Minibinder designs against a Bacteroidota VapC family toxin

Target, a type II toxin-antitoxin system VapC family toxin from Bacteroidota (possibly a single domain of it): MNGIDLQAFCDTNIAIYLLSGDEHLAELLQGMDTKLSFITELELLSKPNITPGETVKTKAFINQCTVVDISPAIKKKVIEIRLKMKIKLPDAIIAASAITLGLPIITADKQFEKIPGLSAIIVNR

Starting binder, 66 residues: MLTLIALLARANRLKLKGYDIELFREVEEEDGKEIEYWVLVAENEDGETLTYYFADGKLQRVERRQ

Predicted complex (target, then binder):
């Protein structure tokens, strides 16, 4: 590390873009300590009709990241978020994880900008 | 790339100061050449906008609008 240490969550769509070979996004995020929610791990590995080759590639990508599991603090935050706004449960889990750990989220989805307490960095492809 | 992680670090610092942050790629044509930028747009609650243009490993341009 050259003295600039950035830790951030990526939502599931950003992870999909990286797995699909988006070289510009990969270059932007290179050197970052990437956090993934456990729910993102599940969504990536439980993709319908996933092939063995895709599973190997997906696991290799996940192994380069830090996976954050559910916790009581994250569950409490998920409930708080969903009581205040209409948001799908997986997105709320990712947002709650980032808020609880005090980390920003990298996402292409502007809904995250509306979540109180969440630091969202929007990336448009 | 050292410069692009610095761009992300700038984005994070501006977010902590209360700006809404958007990053995207833009291609501009200058003197018959295409120049590809990573563009950082930061907008505060008052509608003030800062736009940073990164290319060739460095900050090329900063624009401010109110």
């Amino acid at each position: 590390m050259n003295g600039i240490d950035l830790q951030a969550f990526c939502d599931t769509n950003i992870a999909i873009y990286l797995l699909s070979g988006d070289e510009h996004l990969a270059e932007l995020l290179q050197g970052m300590d990437t956090k993934l929610s456990f729910i993102t791990e599940l969504e990536l590995l439980s993709k319908p009709n996933i092939t063995p080759g895709e599973t190997v590639k997906t696991k290799a990508f996940i192994n380069q990241c830090t996976v954050v599991d559910i916790s009581p603090a994250i569950k409490k935050k998920v409930i708080e978020i969903r009581l205040k706004m209409k948001i799908k449960l997986p997105d709320a889990i990712i947002a709650a994880s980032a808020i609880t750990l005090g980390l920003p989220i990298i996402t292409a989805d502007k809904q995250f900008e509306k979540i109180p307490g969440l630091s969202a960095i929007i990336v448009n492809r | 790339m050292l410069t692009l992680i610095a761009l992300l670090a700038r984005a994070n610092r501006l977010k902590l100061k209360g700006y809404d942050i958007e990053l995207f790629r833009e291609v501009e044509e200058e003197d018959g050449k295409e120049i590809e930028y990573w563009v950082l747009v930061a907008e505060n609650e008052d509608g003030e906008t800062l736009t940073y243009y990164f290319a060739d490993g460095k900050l090329q341009r900063v624009e401010r609008r109110q």

The site on the target combines a helix carrying His24, Glu27, Leu28 and Leu29, loop residues around Leu6, Met32 and Pro104, and a strand from Ser119 to Asn124, with Lys110 and Glu113 nearby. The binder lays its first helix across the hydrophobic part and pairs its first strand with the target's strand through backbone hydrogen bonds.

All structures and outcomes here come from a prediction model rather than measurement, and real binding may differ. Each design makes replacements in the incumbent, the best binder so far, and is compared with it.

1. E22L + L23M leaves the binder's predicted hold on the target much looser. In the incumbent, Glu22 forms a salt bridge with target Lys110 and a hydrogen bond to Asn124, while its neighbour Leu23 rests on target Ile121 and Val123. Leucine cannot make the polar links, and methionine is a more flexible filler for the hydrophobic side of the strand. The variant has no reliable placement, and either replacement could be responsible.

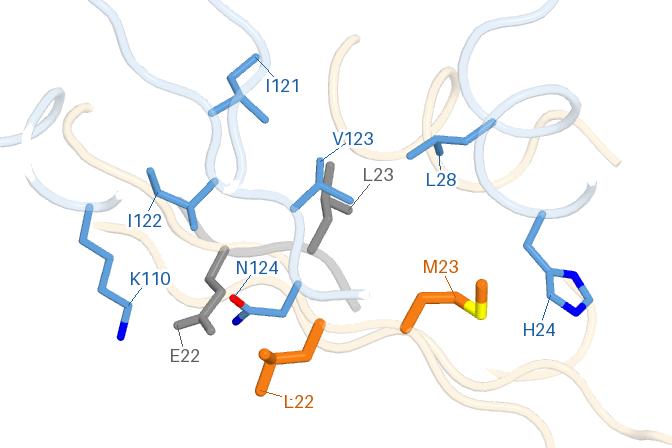
E22L + L23M overlaid on the earlier pose near target Lys110, Ile121 and Asn124, with old side chains gray, new ones orange and target residues blue. Dashes in these pictures mark polar contacts in a single prediction; the text counts only contacts that most of the models share.

2. The I21F + E22M variant is predicted to bind far less strongly. Binder Ile21 lies against target Ile121 and pairs its backbone with Ile122. A phenyl ring may crowd that junction, and methionine again removes the charge facing Lys110. With no dependable pose, both explanations remain inferences.

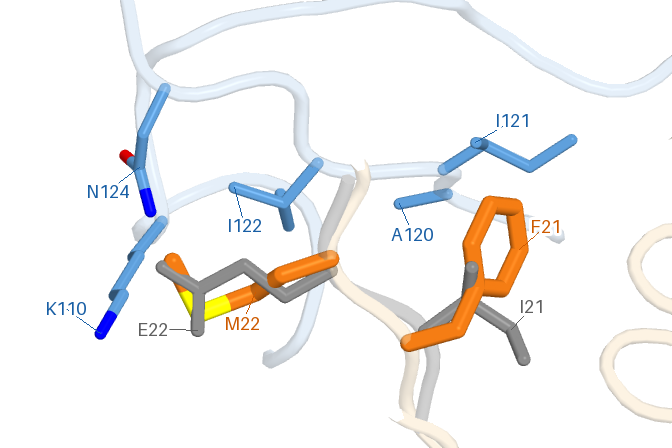
I21F + E22M overlaid on the earlier pose beside target Lys110, Ile121 and Ile122.

3. Where E22R is made, predicted affinity slips. A positive side chain replaces the partner of target Lys110, and the model cannot settle on a complex. This lone replacement suggests that the acid matters, since leucine, methionine and arginine all give up the salt bridge.

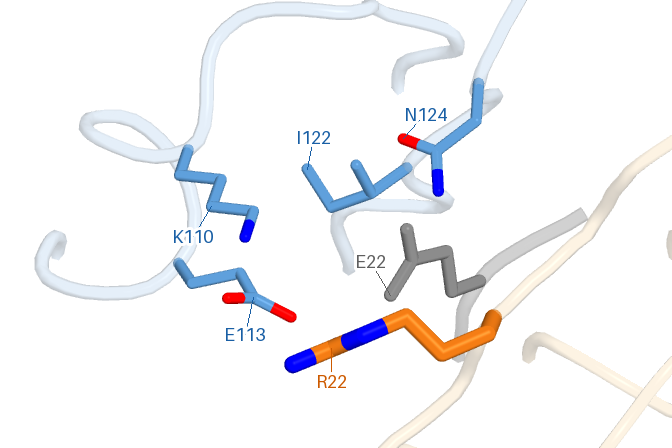
E22R with target Lys110, Glu113, Ile122 and Asn124.

4. L8K + I21A produces much looser predicted binding. Leu8, on the binder's first helix, nestles among target Leu6, Leu28 and Leu29, where a lysine charge would be costly to bury. Alanine also removes most of the side chain covering target Ile121. The variant's position is uncertain, and the two effects cannot be separated.

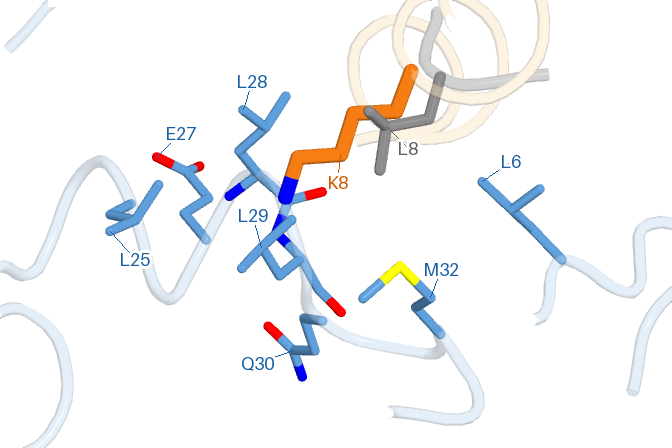
L8K overlaid on the earlier pose among target Leu6, Leu28, Leu29 and Met32.

5. W38Y leaves the modelled hold much looser. From the binder's second strand, Trp38 spans target His24, Leu28 and Val123. No trustworthy pose emerges with tyrosine, so aromatic character alone seems insufficient. The broader indole may be needed to reach both the target's helix and its strand.

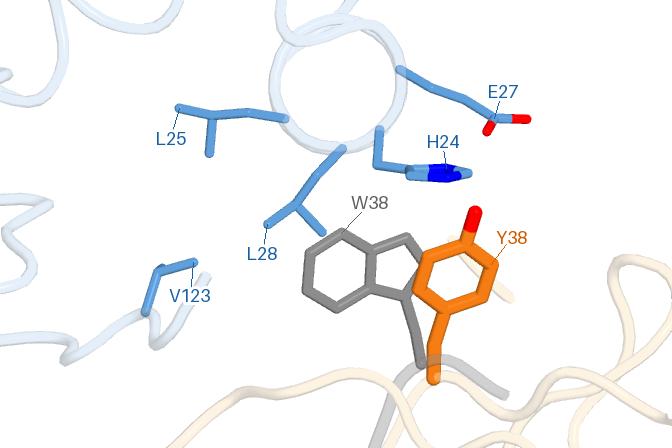
W38Y overlaid on the earlier pose near target His24, Leu28 and Val123.

6. The L2I + K15N variant is expected to bind less strongly. Binder Leu2 only grazes target Asn2, whereas Lys15 lies along target Ser119 and Ala120. Asparagine is a poor helix former and may unsettle the first helix, but the variant docks too uncertainly to show a cause. The starting binder remains the incumbent.

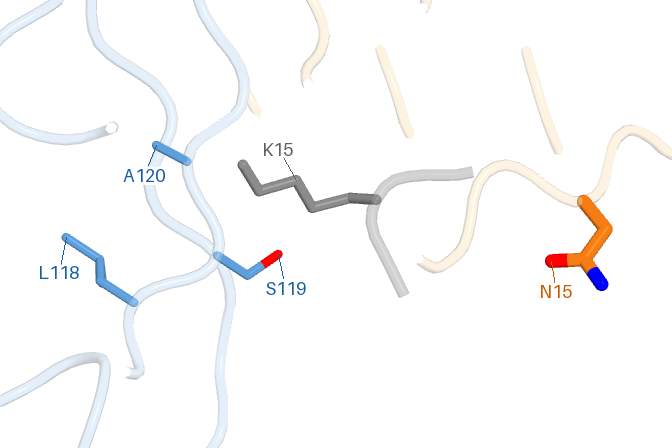
K15N overlaid on the earlier pose beside target Ser119 and Ala120.

7. Where R25Y is made, predicted affinity climbs. Arg25, on the binder's first strand, touches target His24 and hydrogen bonds to it. Tyrosine keeps the contact without the bond, so a flat, neutral ring may suit the histidine better than a flexible cation does. This design becomes the incumbent.

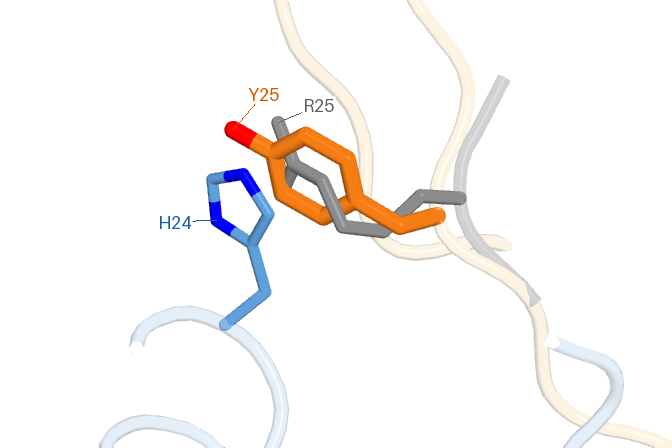
R25Y beside target His24.

8. I5R + K15A produces much tighter predicted binding. In the binder's first helix, Ile5 leans on target Ile4 and Met32, while arginine only brushes Gly3, Asp5, Leu6 and Gly31. Ala15 touches target Ile121 and makes a backbone hydrogen bond to Ser119. Elsewhere, binder Leu8 reaches Met32, Leu16 reaches Leu103, and Asn12 bonds to the backbone of Gln7. The helix appears to seat more closely, perhaps because alanine is small, though neither replacement is tested alone. Both carry forward.

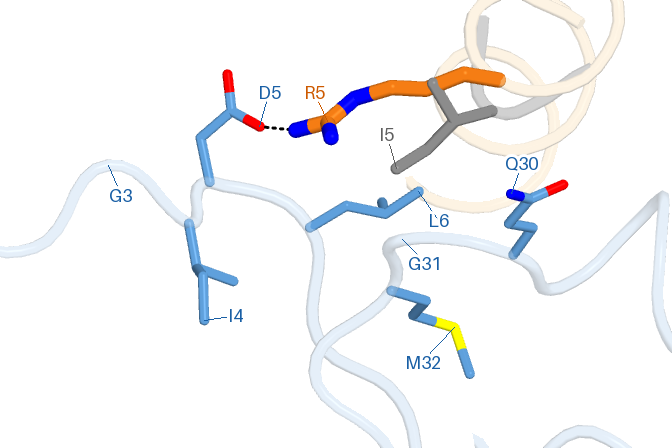
I5R near target Gly3, Asp5, Leu6 and Gly31.

9. I21L + W38Q leaves the predicted hold much looser. Leucine changes the branching of the side chain on target Ile121, and glutamine takes away the ring covering His24 and Leu28. No clear binding mode results. The loss is consistent with the tyrosine result at binder position 38, although Leu21 may contribute.

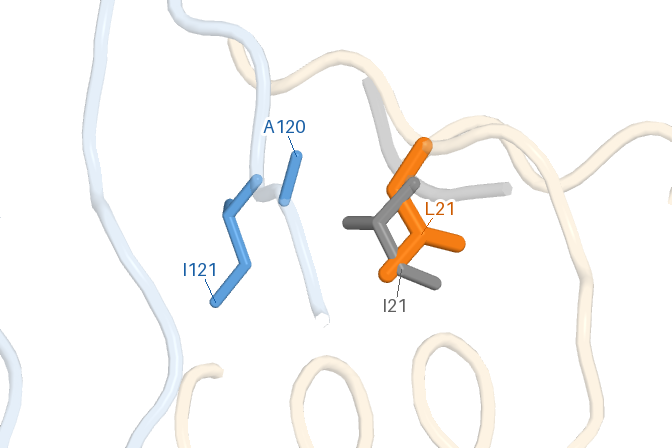
I21L beside target Ala120 and Ile121.

10. The A9L variant is expected to bind about as strongly as the incumbent. Both side chains touch target Leu6 from the first helix, and binder Leu23 gains a contact with Leu28. The extra bulk finds no new partner of its own, and Ala9 stays.

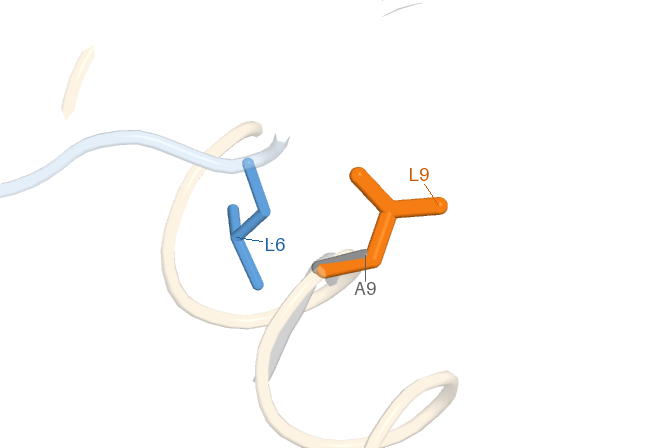
A9L beside target Leu6.

11. Where L8F + I21L is made, predicted affinity falls sharply. Binder Leu21 retains the Ile121 contact and the backbone pairing. Phe8 keeps target Leu6 and Met32 but trades Leu28 and Leu29 for Ala8, Ile106 and Ile121. Binder Asn12 loses its bond to Gln7, and Leu16 leaves Leu103 and Pro104. The ring may be displacing the helix, but Leu21 has now appeared in two weaker designs and cannot be cleared.

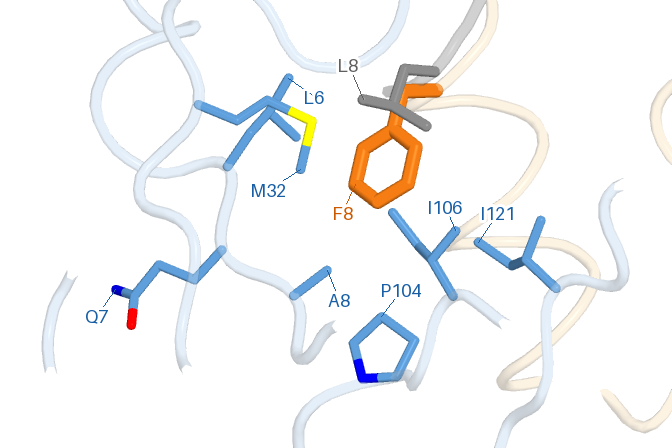
L8F among target Leu6, Ala8, Met32, Ile106 and Ile121.

12. L4W + D20A produces tighter predicted binding. In the binder's opening loop, tryptophan covers the same target Glu27 and Leu28 as leucine, with a broader surface. On the first strand, alanine removes a negative charge close to target Glu113. Binder Leu2 picks up Gln30, while Leu8 loses Met32. Better coverage, less repulsion or both could explain the gain, and the pair is kept.

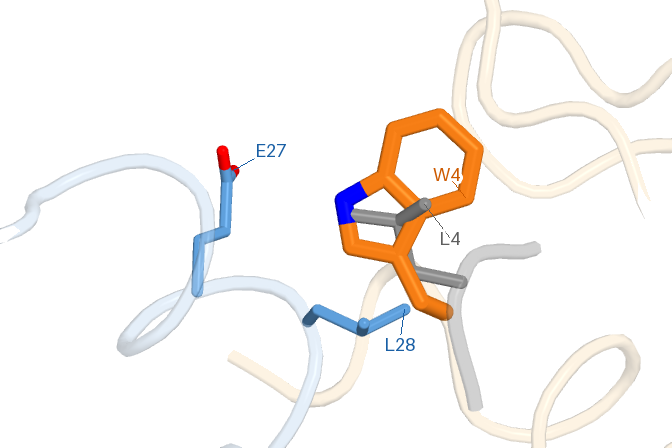
L4W against target Glu27 and Leu28.

13. I35V leaves the modelled hold essentially as it was. Neither side chain at this position in the binder's second strand makes a lasting contact with the target, which fits the neutral result. Ile35 stays.

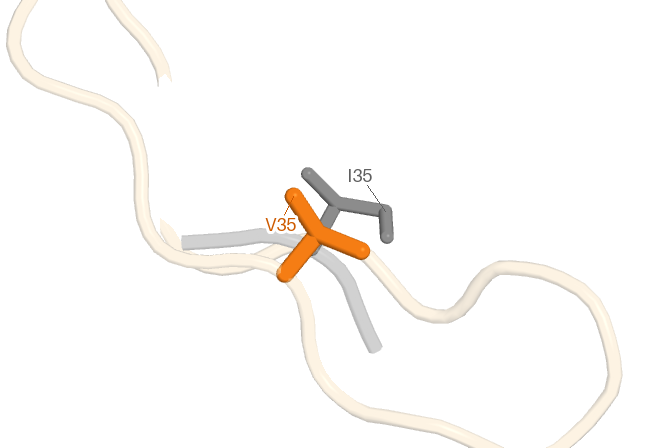
I35V, with no target residue close enough to be drawn.

14. The L2Y + N12I variant is predicted to bind more strongly. Tyr2 meets target Gln30 and Gly31, as leucine does. In the first helix, Ile12 gives up asparagine's hydrogen bonds to the backbone of target Asp5 and Gln7 and fits against Leu6 and Pro104, while binder Leu8 regains Met32. A more continuous hydrophobic face may outweigh the lost bonds, though the tyrosine's share is unknown. Both replacements enter the incumbent.

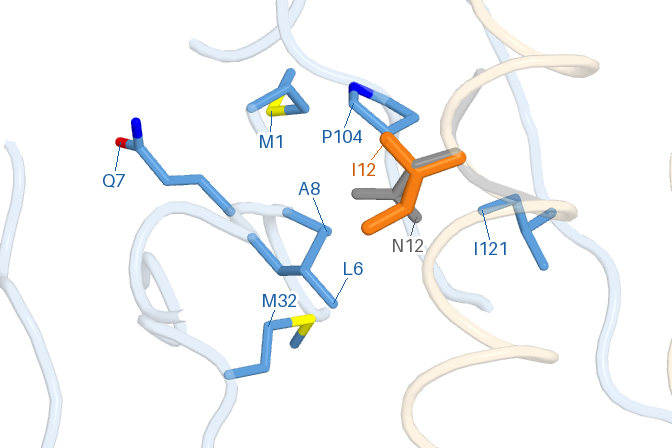
N12I near target Leu6, Gln7 and Pro104.

15. Where F24T is made, predicted affinity is roughly preserved. Phe24, on the binder's first strand, hardly reaches target Asn124. Threonine touches it and adds a hydrogen bond, and binder Leu7 meets Leu28. These added contacts bring no clear benefit, possibly because water competes for the bond, and Phe24 stays.

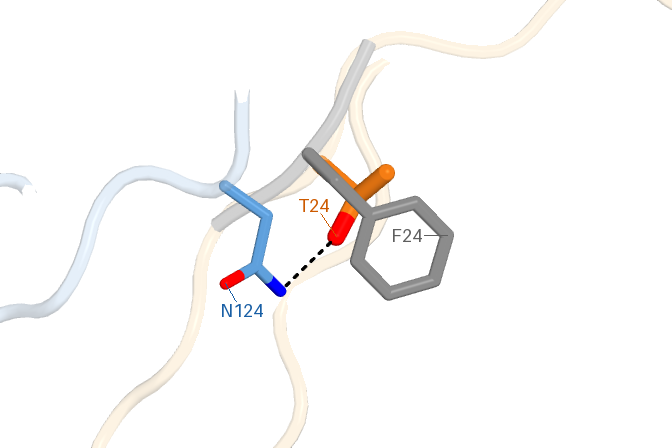
F24T beside target Asn124.

16. T3D + L50E produces about equivalent predicted binding. Binder Thr3 skims target Glu27, but aspartate makes no persistent contact, and position 50 in the third strand makes none before or after. Binder Tyr2 exchanges Gln30 and Gly31 for a backbone hydrogen bond to Glu27, and Leu7 touches Leu28. Both new charges seem to lie outside the interface, and neither is kept.

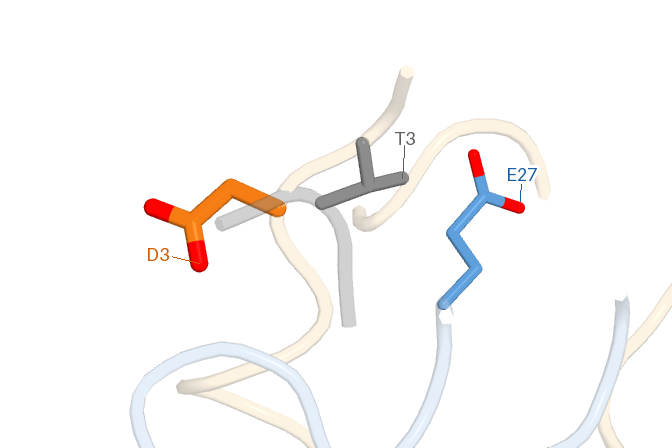
T3D near target Glu27.

The best binder is design 14, carrying L2Y + L4W + I5R + N12I + K15A + D20A + R25Y. It is predicted to bind much more strongly than the start, with a well-defined interface.

Final binder: MYTWRALLARAIRLALKGYAIELFYEVEEEDGKEIEYWVLVAENEDGETLTYYFADGKLQRVERRQ

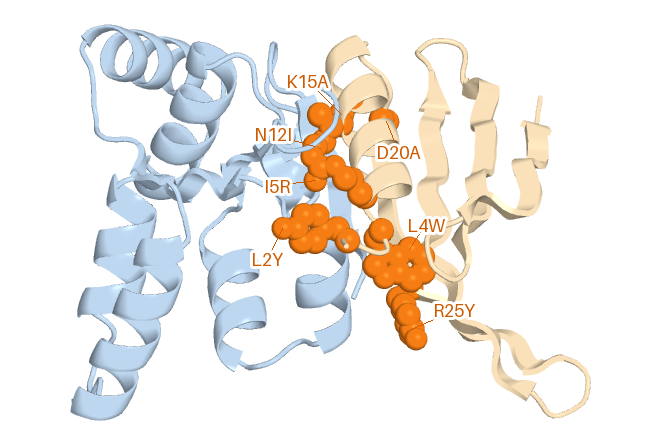
The final complex, with the target pale blue, the binder pale orange and side chains that differ from the start as orange spheres.

For this target, the predictions favor a binder that combines strand pairing with a close-fitting hydrophobic helix. On the strand, binder Ile21 and Leu23 cover target Ile121 and bond to the backbone of Ile122 and Asn124, while an acid at position 22 meets Lys110. Tryptophan at 38 bridges target His24, Leu28 and Val123, and tyrosine at 25 is preferred to arginine beside His24. On the helix, aliphatic Leu8, Ile12 and Leu16 cover the patch around target Leu6, Met32 and Pro104.

Several favored features have support only as pairs: a small Ala15 with Arg5, which in the final model bonds to the backbone of target Gly3; a broad Trp4 with an uncharged position 20; and Ile12 with Tyr2. The predictions argue against losing the acid at 22 or shrinking the ring at 38. They also caution, from combined replacements only, against charge or aromatic bulk at 8 and against replacing Ile21. The changes tried at binder positions 3, 9, 24, 35 and 50 make little predicted difference.